# Reading an Interface Change by Change: A Nanobody against Ester Cyclase

## The starting design and how it sits

The target is an ester cyclase, and the binder is a nanobody, a single antibody domain that reaches its target mainly through three loops: CDR1, CDR2 and CDR3. Every structure and every verdict on binding in these notes comes from calculation, not from the laboratory. Residues are numbered sequentially along each chain shown.

Target sequence: MDTIEKNKQTVIAFIQAMFTQGDLSAADTYLAADFVDHDPPLGFGGRDGLRDAAATFRVAFPDWHSDLMFLVAENDLVVEQFVASGTHQGEVMGVPGDGRTVTLPGINIFRLRDGRIVERWGRLDELGLLRQLGLVPTPVEA

Starting binder sequence: QVQLVESGGGLVQVGGSLRLSCVVSGSDIILSTLGWYRQAPGKRREMVADINWFLVTKYAGSVKGRFTISRDNAKKTSYLQMNNVKPEDTGVYYCRLSRYTEYWGQGTQVTVSS

A model of the two together, with the target as the first chain:
Amino acid sequence: MDTIEKNKQTVIAFIQAMFTQGDLSAADTYLAADFVDHDPPLGFGGRDGLRDAAATFRVAFPDWHSDLMFLVAENDLVVEQFVASGTHQGEVMGVPGDGRTVTLPGINIFRLRDGRIVERWGRLDELGLLRQLGLVPTPVEA
Amino acid sequence: QVQLVESGGGLVQVGGSLRLSCVVSGSDIILSTLGWYRQAPGKRREMVADINWFLVTKYAGSVKGRFTISRDNAKKTSYLQMNNVKPEDTGVYYCRLSRYTEYWGQGTQVTVSS
């Protein structure tokens, strides 16, 4: 298996373990010690920040999972487009869960080195998530 | 353009309390992390407290249990409640707003006197 295919498999395994299976030890298995998150999902960086973001989401959405839509790679970069989803059961921003299903579409870009993820960029539809939860105003349609 | 304006600094006696405010203009803050940092003379700027958009907070060990960060998204405002202040809390306190880019306020001086 060439390096690009190994890198794709590493990203798939990482996402499955941490964001679908809830195995927070995946942060130590797949992320390098010097991992840099350029777009931390909850604003706290590094390996610990991404692990803590995954843990925080699973408290609110115990069945959180991430479905892969597209995966492309070139050189040492892997890009995954996904739709994550879960059921709002735990408290979010002071609001108790009401059992609604929510979705979070997004794109992750990972750089790998020596079989480990060393950098991440991300663009997630967090505003869309907050709207589905009723935590921000919905735009008025024209 | 984005501007952050701190207020509420000043002189406070050891063991006293002070509340800092930071008003953000030129951007919403809904998905941003808000923070307070401080710098004493001759030292590096250090994190004091952060609060993310999910309302998770982090504190420096030296202030945990004494300081509280909060946010009011409707007022675009961050607050730092400083209780039981100590001489080592003296410094210039800076408000920080970050998501894809970080922004800083001009700072407000806090001086703890005995």

In the computed pose, CDR2 does much of the work. The binder's Asn52 uses its side chain to hydrogen-bond the backbone of the target's Leu42 and also rests against Leu42 and Phe44. Trp53 hydrogen-bonds the backbone of target Pro41 and covers Leu42, Glu126 and Leu130. Phe54 reaches a pocket formed by Leu42, Thr56, Phe57 and Val92, while Leu55 meets Met93. Asp50, Val56 and Lys58 all lie against Phe44.

The other loops flank this center. In CDR1, Leu31 touches the target's Glu126 and Leu127. In CDR3, Arg99 forms a salt bridge with Glu126, and Tyr100 contacts Asp39 and Arg123. The target surface is therefore mostly greasy, with a few charged residues and exposed backbone groups among the hydrophobic ones.

Each variant below is built on the running best, which at first is this starting design.

## Asn52Glu, Val56Leu and Lys58Asn

Three CDR2 residues change together. The combination is predicted to diminish binding sharply, so the running best stays as it is. Beforehand, Asn52 hydrogen-bonds the Leu42 backbone, and all three residues touch the target's Phe44. Afterward, the model cannot place the binder with confidence, so no replacement contacts can be read. Glutamate brings a negative charge to a spot where a neutral amide fits, which may contribute, but the three changes cannot be separated here.

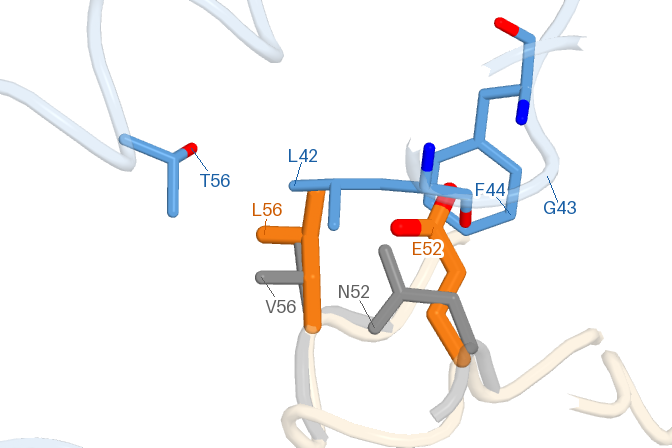
Close-up of Asn52Glu and Val56Leu laid onto the earlier design's pose, with target residues Leu42, Gly43, Phe44 and Thr56; old side chains are gray, new ones orange and target residues blue. These views use one predicted model apiece and draw its polar contacts as dashes; only those that persist from model to model count as bonds in the text.

## Trp53Met

This variant carries one change, in the middle of CDR2. It is expected to reduce affinity by a large margin, and the running best is kept. Trp53 hydrogen-bonds the target's Pro41 backbone and spreads over Leu42, Glu126 and Leu130. With methionine, the modelled complex loses its confident arrangement. Methionine is hydrophobic too, but it has no aromatic ring and no side-chain N–H to offer a hydrogen bond, which probably explains much of the loss.

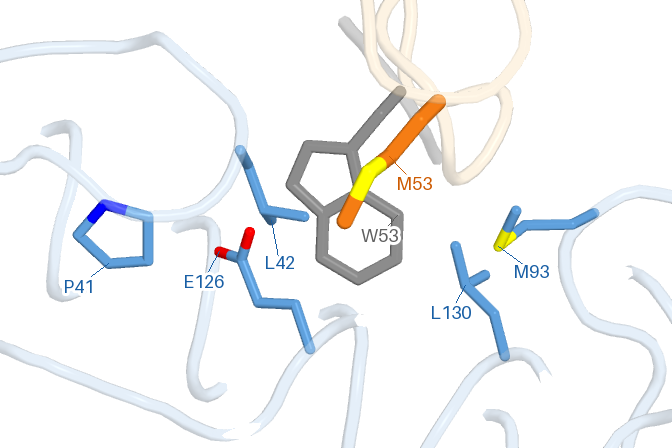
Close-up of Trp53Met with target residues Pro41, Leu42, Met93, Glu126 and Leu130.

## Ile30Arg

Here the change falls in CDR1, next to Leu31. Binding is predicted to diminish greatly, and the design is not carried forward. Ile30 is only a marginal neighbor of the target's Leu130 and Val136, so little direct contact is at stake. Even so, the arginine version has no reliable computed pose. A likely reason is that a positive charge is poorly suited to a place facing two hydrophobic residues.

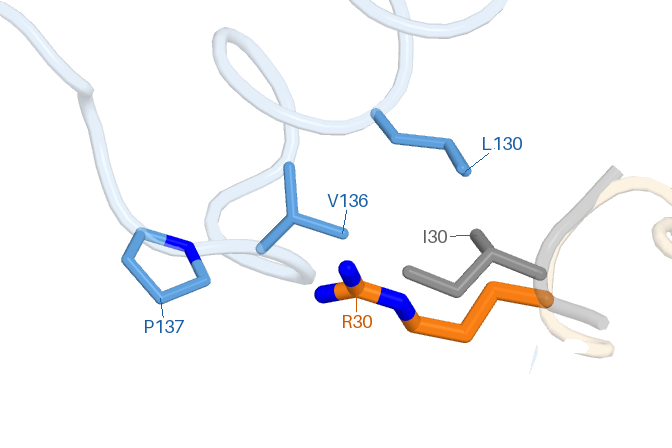
Close-up of Ile30Arg with target residues Leu130, Val136 and Pro137.

## Leu31Ile

One CDR1 residue is exchanged for its isomer. This variant is predicted to boost binding, and it becomes the running best. The new Ile31 touches the same target residues as Leu31 did, Glu126 and Leu127. Elsewhere, the binder's Arg99 gains a hydrogen bond to the backbone of target Pro40. That extra bond may help, though the contacts at position 31 itself do not account for the improvement.

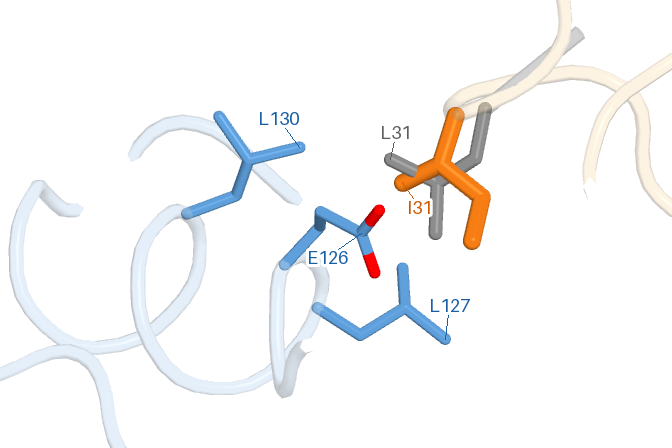
Close-up of Leu31Ile with target residues Glu126, Leu127 and Leu130.

## Asn52Asp, Trp53Phe and Val56Ile

Again three CDR2 residues change at once. The result is expected to reduce affinity severely, leaving the running best in place. Before the changes, Asn52 bonds to the Leu42 backbone, Trp53 bonds to the Pro41 backbone and covers Leu42, Phe57, Glu126 and Leu130, and Val56 lies on Phe44. None of this survives in a trustworthy pose. Phenylalanine keeps an aromatic ring but cannot make tryptophan's hydrogen bond, and aspartate adds a negative charge; either could matter, and the variant does not say which does.

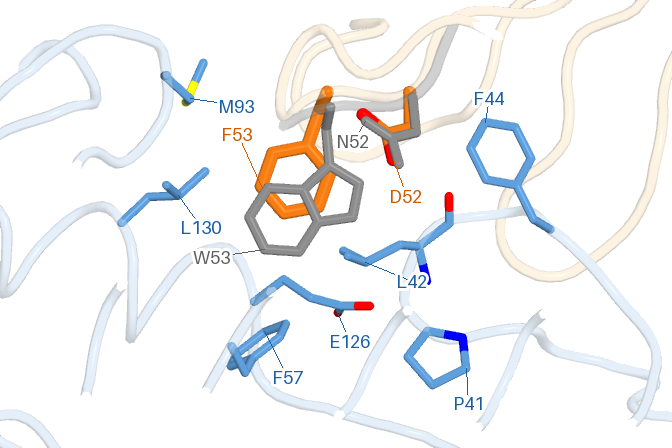
Close-up of Trp53Phe and Asn52Asp laid onto the earlier design's pose, with target residues Pro41, Leu42, Phe44, Phe57, Met93, Glu126 and Leu130.

## Asn52Met

Now position 52 changes alone. Predicted binding falls steeply, and the running best does not move. Asn52 combines a side-chain hydrogen bond to the Leu42 backbone with contact to Leu42 and Phe44. Methionine could in principle suit the greasy neighbors, yet the model finds no dependable placement. Its side chain cannot replace the amide's hydrogen bond, the most plausible cause.

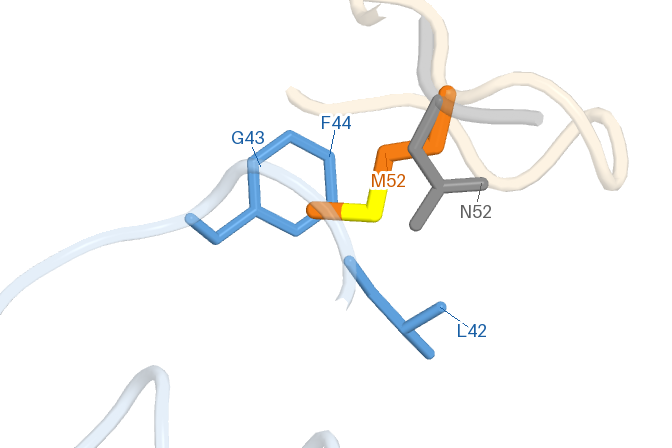
Close-up of Asn52Met laid onto the earlier design's pose, with target residues Leu42, Gly43 and Phe44.

## Tyr100Asp

This change is in CDR3. It is predicted to diminish binding strongly, so the variant is set aside. In the running best, Tyr100 contacts the target's Asp39 and Arg123, and hydrogen-bonds both Glu126 and the backbone of Leu124. The aspartate version yields no settled interface. Aspartate lacks the aromatic ring and puts a negative charge near two target acids, Asp39 and Glu126, so repulsion is a reasonable inference despite the nearby Arg123.

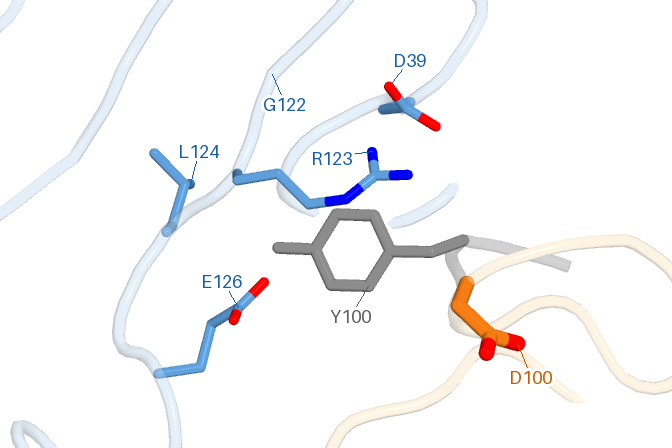
Close-up of Tyr100Asp laid onto the earlier design's pose, with target residues Asp39, Gly122, Arg123, Leu124 and Glu126.

## Lys58Asp

At the far end of CDR2, a long basic residue becomes a short acidic one. The variant is expected to reduce affinity heavily, and the running best remains. Lys58 has a single listed partner, the target's Phe44, which its hydrocarbon portion can cover. With aspartate, the computed pose is no longer secure. The shorter, negatively charged side chain is probably a poor partner for an aromatic ring.

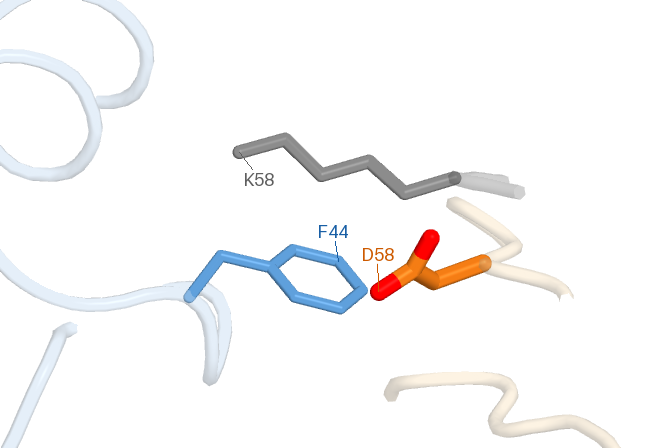
Close-up of Lys58Asp with target residue Phe44.

## Asn52Phe

Position 52 is tested with an aromatic residue. Binding is again predicted to drop by a wide margin, and nothing is carried forward. The amide's hydrogen bond to the Leu42 backbone and its contacts with Leu42 and Phe44 give way to an uncertain pose. Like methionine, phenylalanine has no side-chain group to make that hydrogen bond, so added greasiness does not appear to compensate.

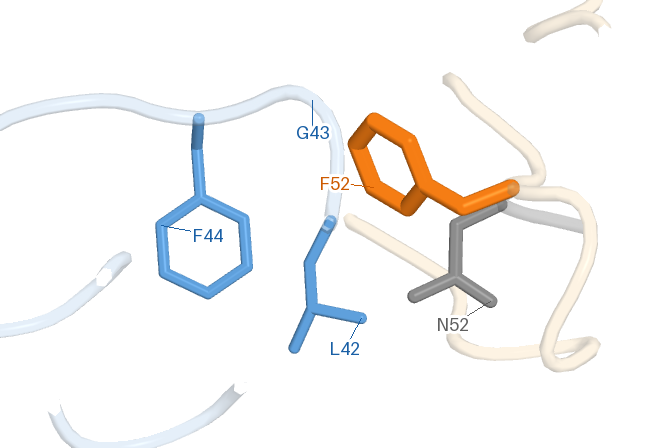
Close-up of Asn52Phe with target residues Leu42, Gly43 and Phe44.

## Thr33Leu

This variant swaps a small polar CDR1 residue for a larger hydrophobic one. It is predicted to boost binding greatly, and it becomes the running best. Thr33 has only slight contact with the target's Leu42 and Gly43, whereas Leu33 sits firmly against Gly43 and Phe44. Ile31 also gains contact with Leu130, while Arg99 loses its hydrogen bond to the Pro40 backbone. The likeliest explanation is the new hydrophobic contact with Phe44.

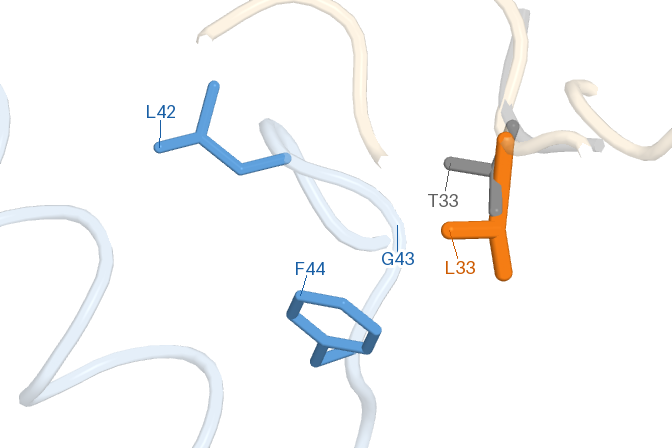
Close-up of Thr33Leu with target residues Leu42, Gly43 and Phe44.

## Ile31Met

Position 31 returns, this time with a flexible hydrophobic side chain. Affinity is expected to fall drastically, and the running best holds. Ile31 touches Glu126, Leu127 and Leu130 on the target; with methionine, the model gives no firm pose. Since methionine is also hydrophobic, polarity does not explain the result, and neither do the contacts.

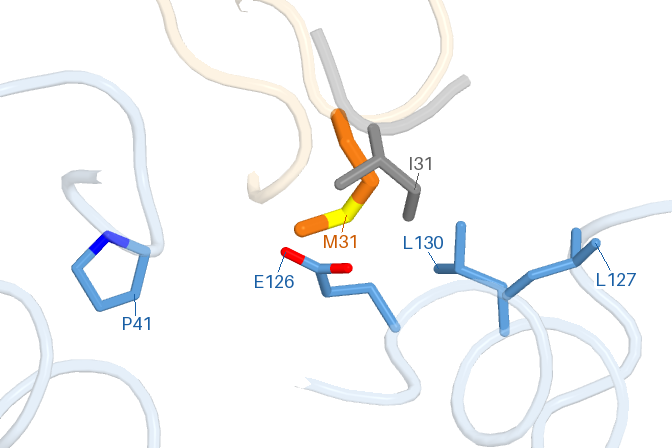
Close-up of Ile31Met with target residues Pro41, Glu126, Leu127 and Leu130.

## Ile31Arg

The same position now receives a positive charge. This variant, too, is predicted to diminish binding by a large amount and is not kept. The earlier contacts with Glu126, Leu127 and Leu130 cannot be traced in a confident structure. Arginine might be imagined pairing with Glu126, but any such benefit does not appear; the cost of placing charge beside two leucines may outweigh it.

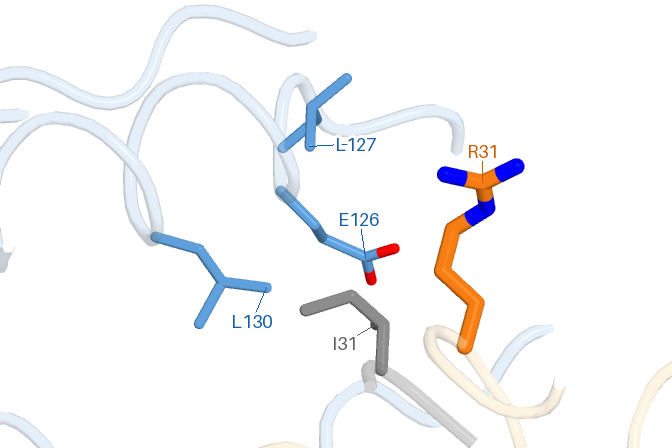
Close-up of Ile31Arg with target residues Glu126, Leu127 and Leu130.

## Ile31Leu, Ser32Tyr and Thr101Asp

Two neighboring CDR1 residues and one CDR3 residue change together. The set is predicted to boost binding, and all three changes enter the running best. Leu31 keeps the contacts of Ile31 with Glu126, Leu127 and Leu130. Positions 32 and 101 have no steady target contact before or after. Phe54, itself unchanged, gains contact with the target's Ala60. These contacts do not show which change helps.

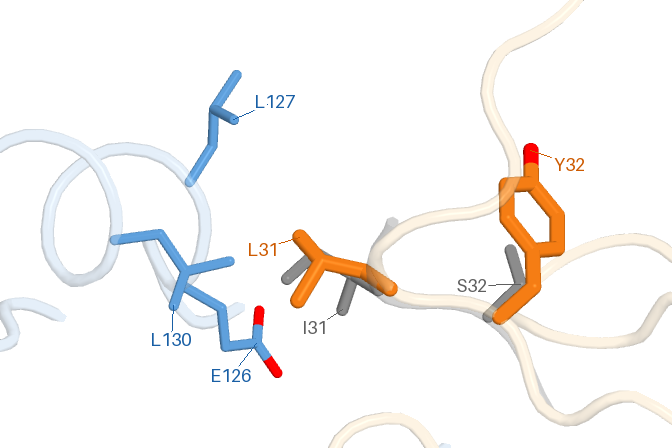
Close-up of Ile31Leu and Ser32Tyr with target residues Glu126, Leu127 and Leu130.

## Leu33Thr, Leu55Gly and Ser98Thr

This variant restores threonine at position 33, while also altering CDR2 and CDR3. It is expected to reduce affinity, plainly though less drastically than many of the others, and the running best stays. Thr33 loses the contacts with Gly43 and Phe44, and Gly55 keeps only a trace of Leu55's contact with Met93. Position 98 has no steady contact either way. Leu31 also loses Leu130, and both Asp50 and Asn52 lose Phe44. New contacts appear, from Phe54 to Phe61, Arg71 to Met93 and Asn73 to Pro137, but they do not make up the difference. Loss of hydrophobic side chains is a sensible reading, without dividing the blame.

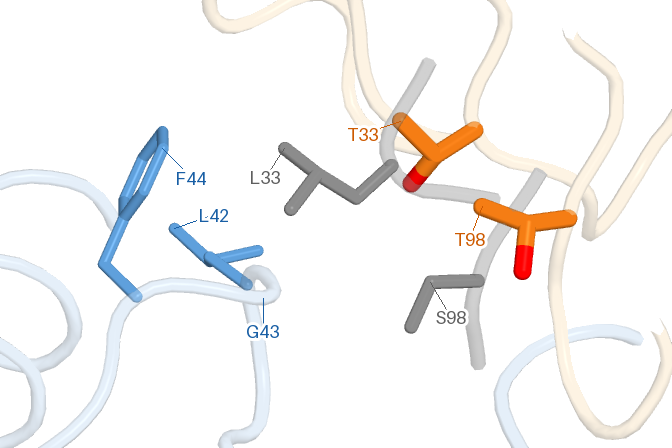
Close-up of Leu33Thr and Ser98Thr with target residues Leu42, Gly43 and Phe44.

## Leu31Arg

Arginine is placed at position 31 once more, now replacing leucine. Predicted binding drops sharply, and the running best is unchanged. Leu31 contacts Glu126, Leu127 and Leu130, and the substituted complex has no pose worth reading in detail. As before, a charged side chain seems ill matched to the two leucines.

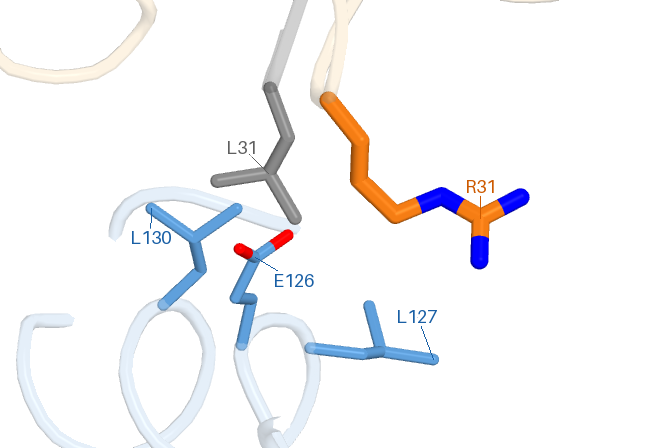
Close-up of Leu31Arg with target residues Glu126, Leu127 and Leu130.

## The final design

The overall best is the variant that brought in Ile31Leu, Ser32Tyr and Thr101Asp on top of Thr33Leu. Because position 31 has returned to leucine, it differs from the starting design only by Ser32Tyr, Thr33Leu and Thr101Asp. Its predicted binding is far better than the start's, and its modelled interface is confident.

Final binder sequence: QVQLVESGGGLVQVGGSLRLSCVVSGSDIILYLLGWYRQAPGKRREMVADINWFLVTKYAGSVKGRFTISRDNAKKTSYLQMNNVKPEDTGVYYCRLSRYDEYWGQGTQVTVSS

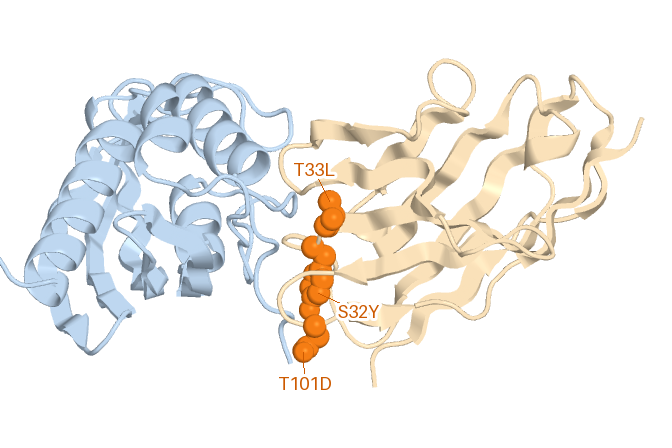
The whole final complex, with the target pale blue, the binder pale orange, and the side chains that differ from the start shown as orange spheres.

## What this target wants from a binder

The predictions favor a hydrophobic CDR1 edge. Position 33 wants leucine, which meets Phe44 where threonine hardly touches the target. Position 31 accepts leucine or isoleucine against Leu127 and Leu130, but not methionine or arginine; which of the two accepted residues is better remains open, because the return to leucine came with other changes. Arginine is also disfavored at position 30.

In CDR2, position 52 favors asparagine, whose side chain both hydrogen-bonds the Leu42 backbone and fits beside Phe44. Methionine and phenylalanine each fail there alone, while the acidic replacements fail only in company. Position 53 favors tryptophan, which joins a broad aromatic surface to a hydrogen bond with the Pro41 backbone; methionine fails alone, and phenylalanine was tried only with other changes. Lysine suits position 58 better than aspartate. Valine at 56 and leucine at 55 make useful-looking contacts, but their own contributions are not isolated.

In CDR3, tyrosine is favored over aspartate at position 100, near the target's Asp39 and Glu126. Arg99 pairs with Glu126 and Phe54 fills the pocket around Phe57, though neither was varied. Overall, the predictions favor greasy side chains around Phe44 and Leu130, hydrogen-bonding ones at the exposed backbone of Pro41 and Leu42, and no new acids beside the target's own.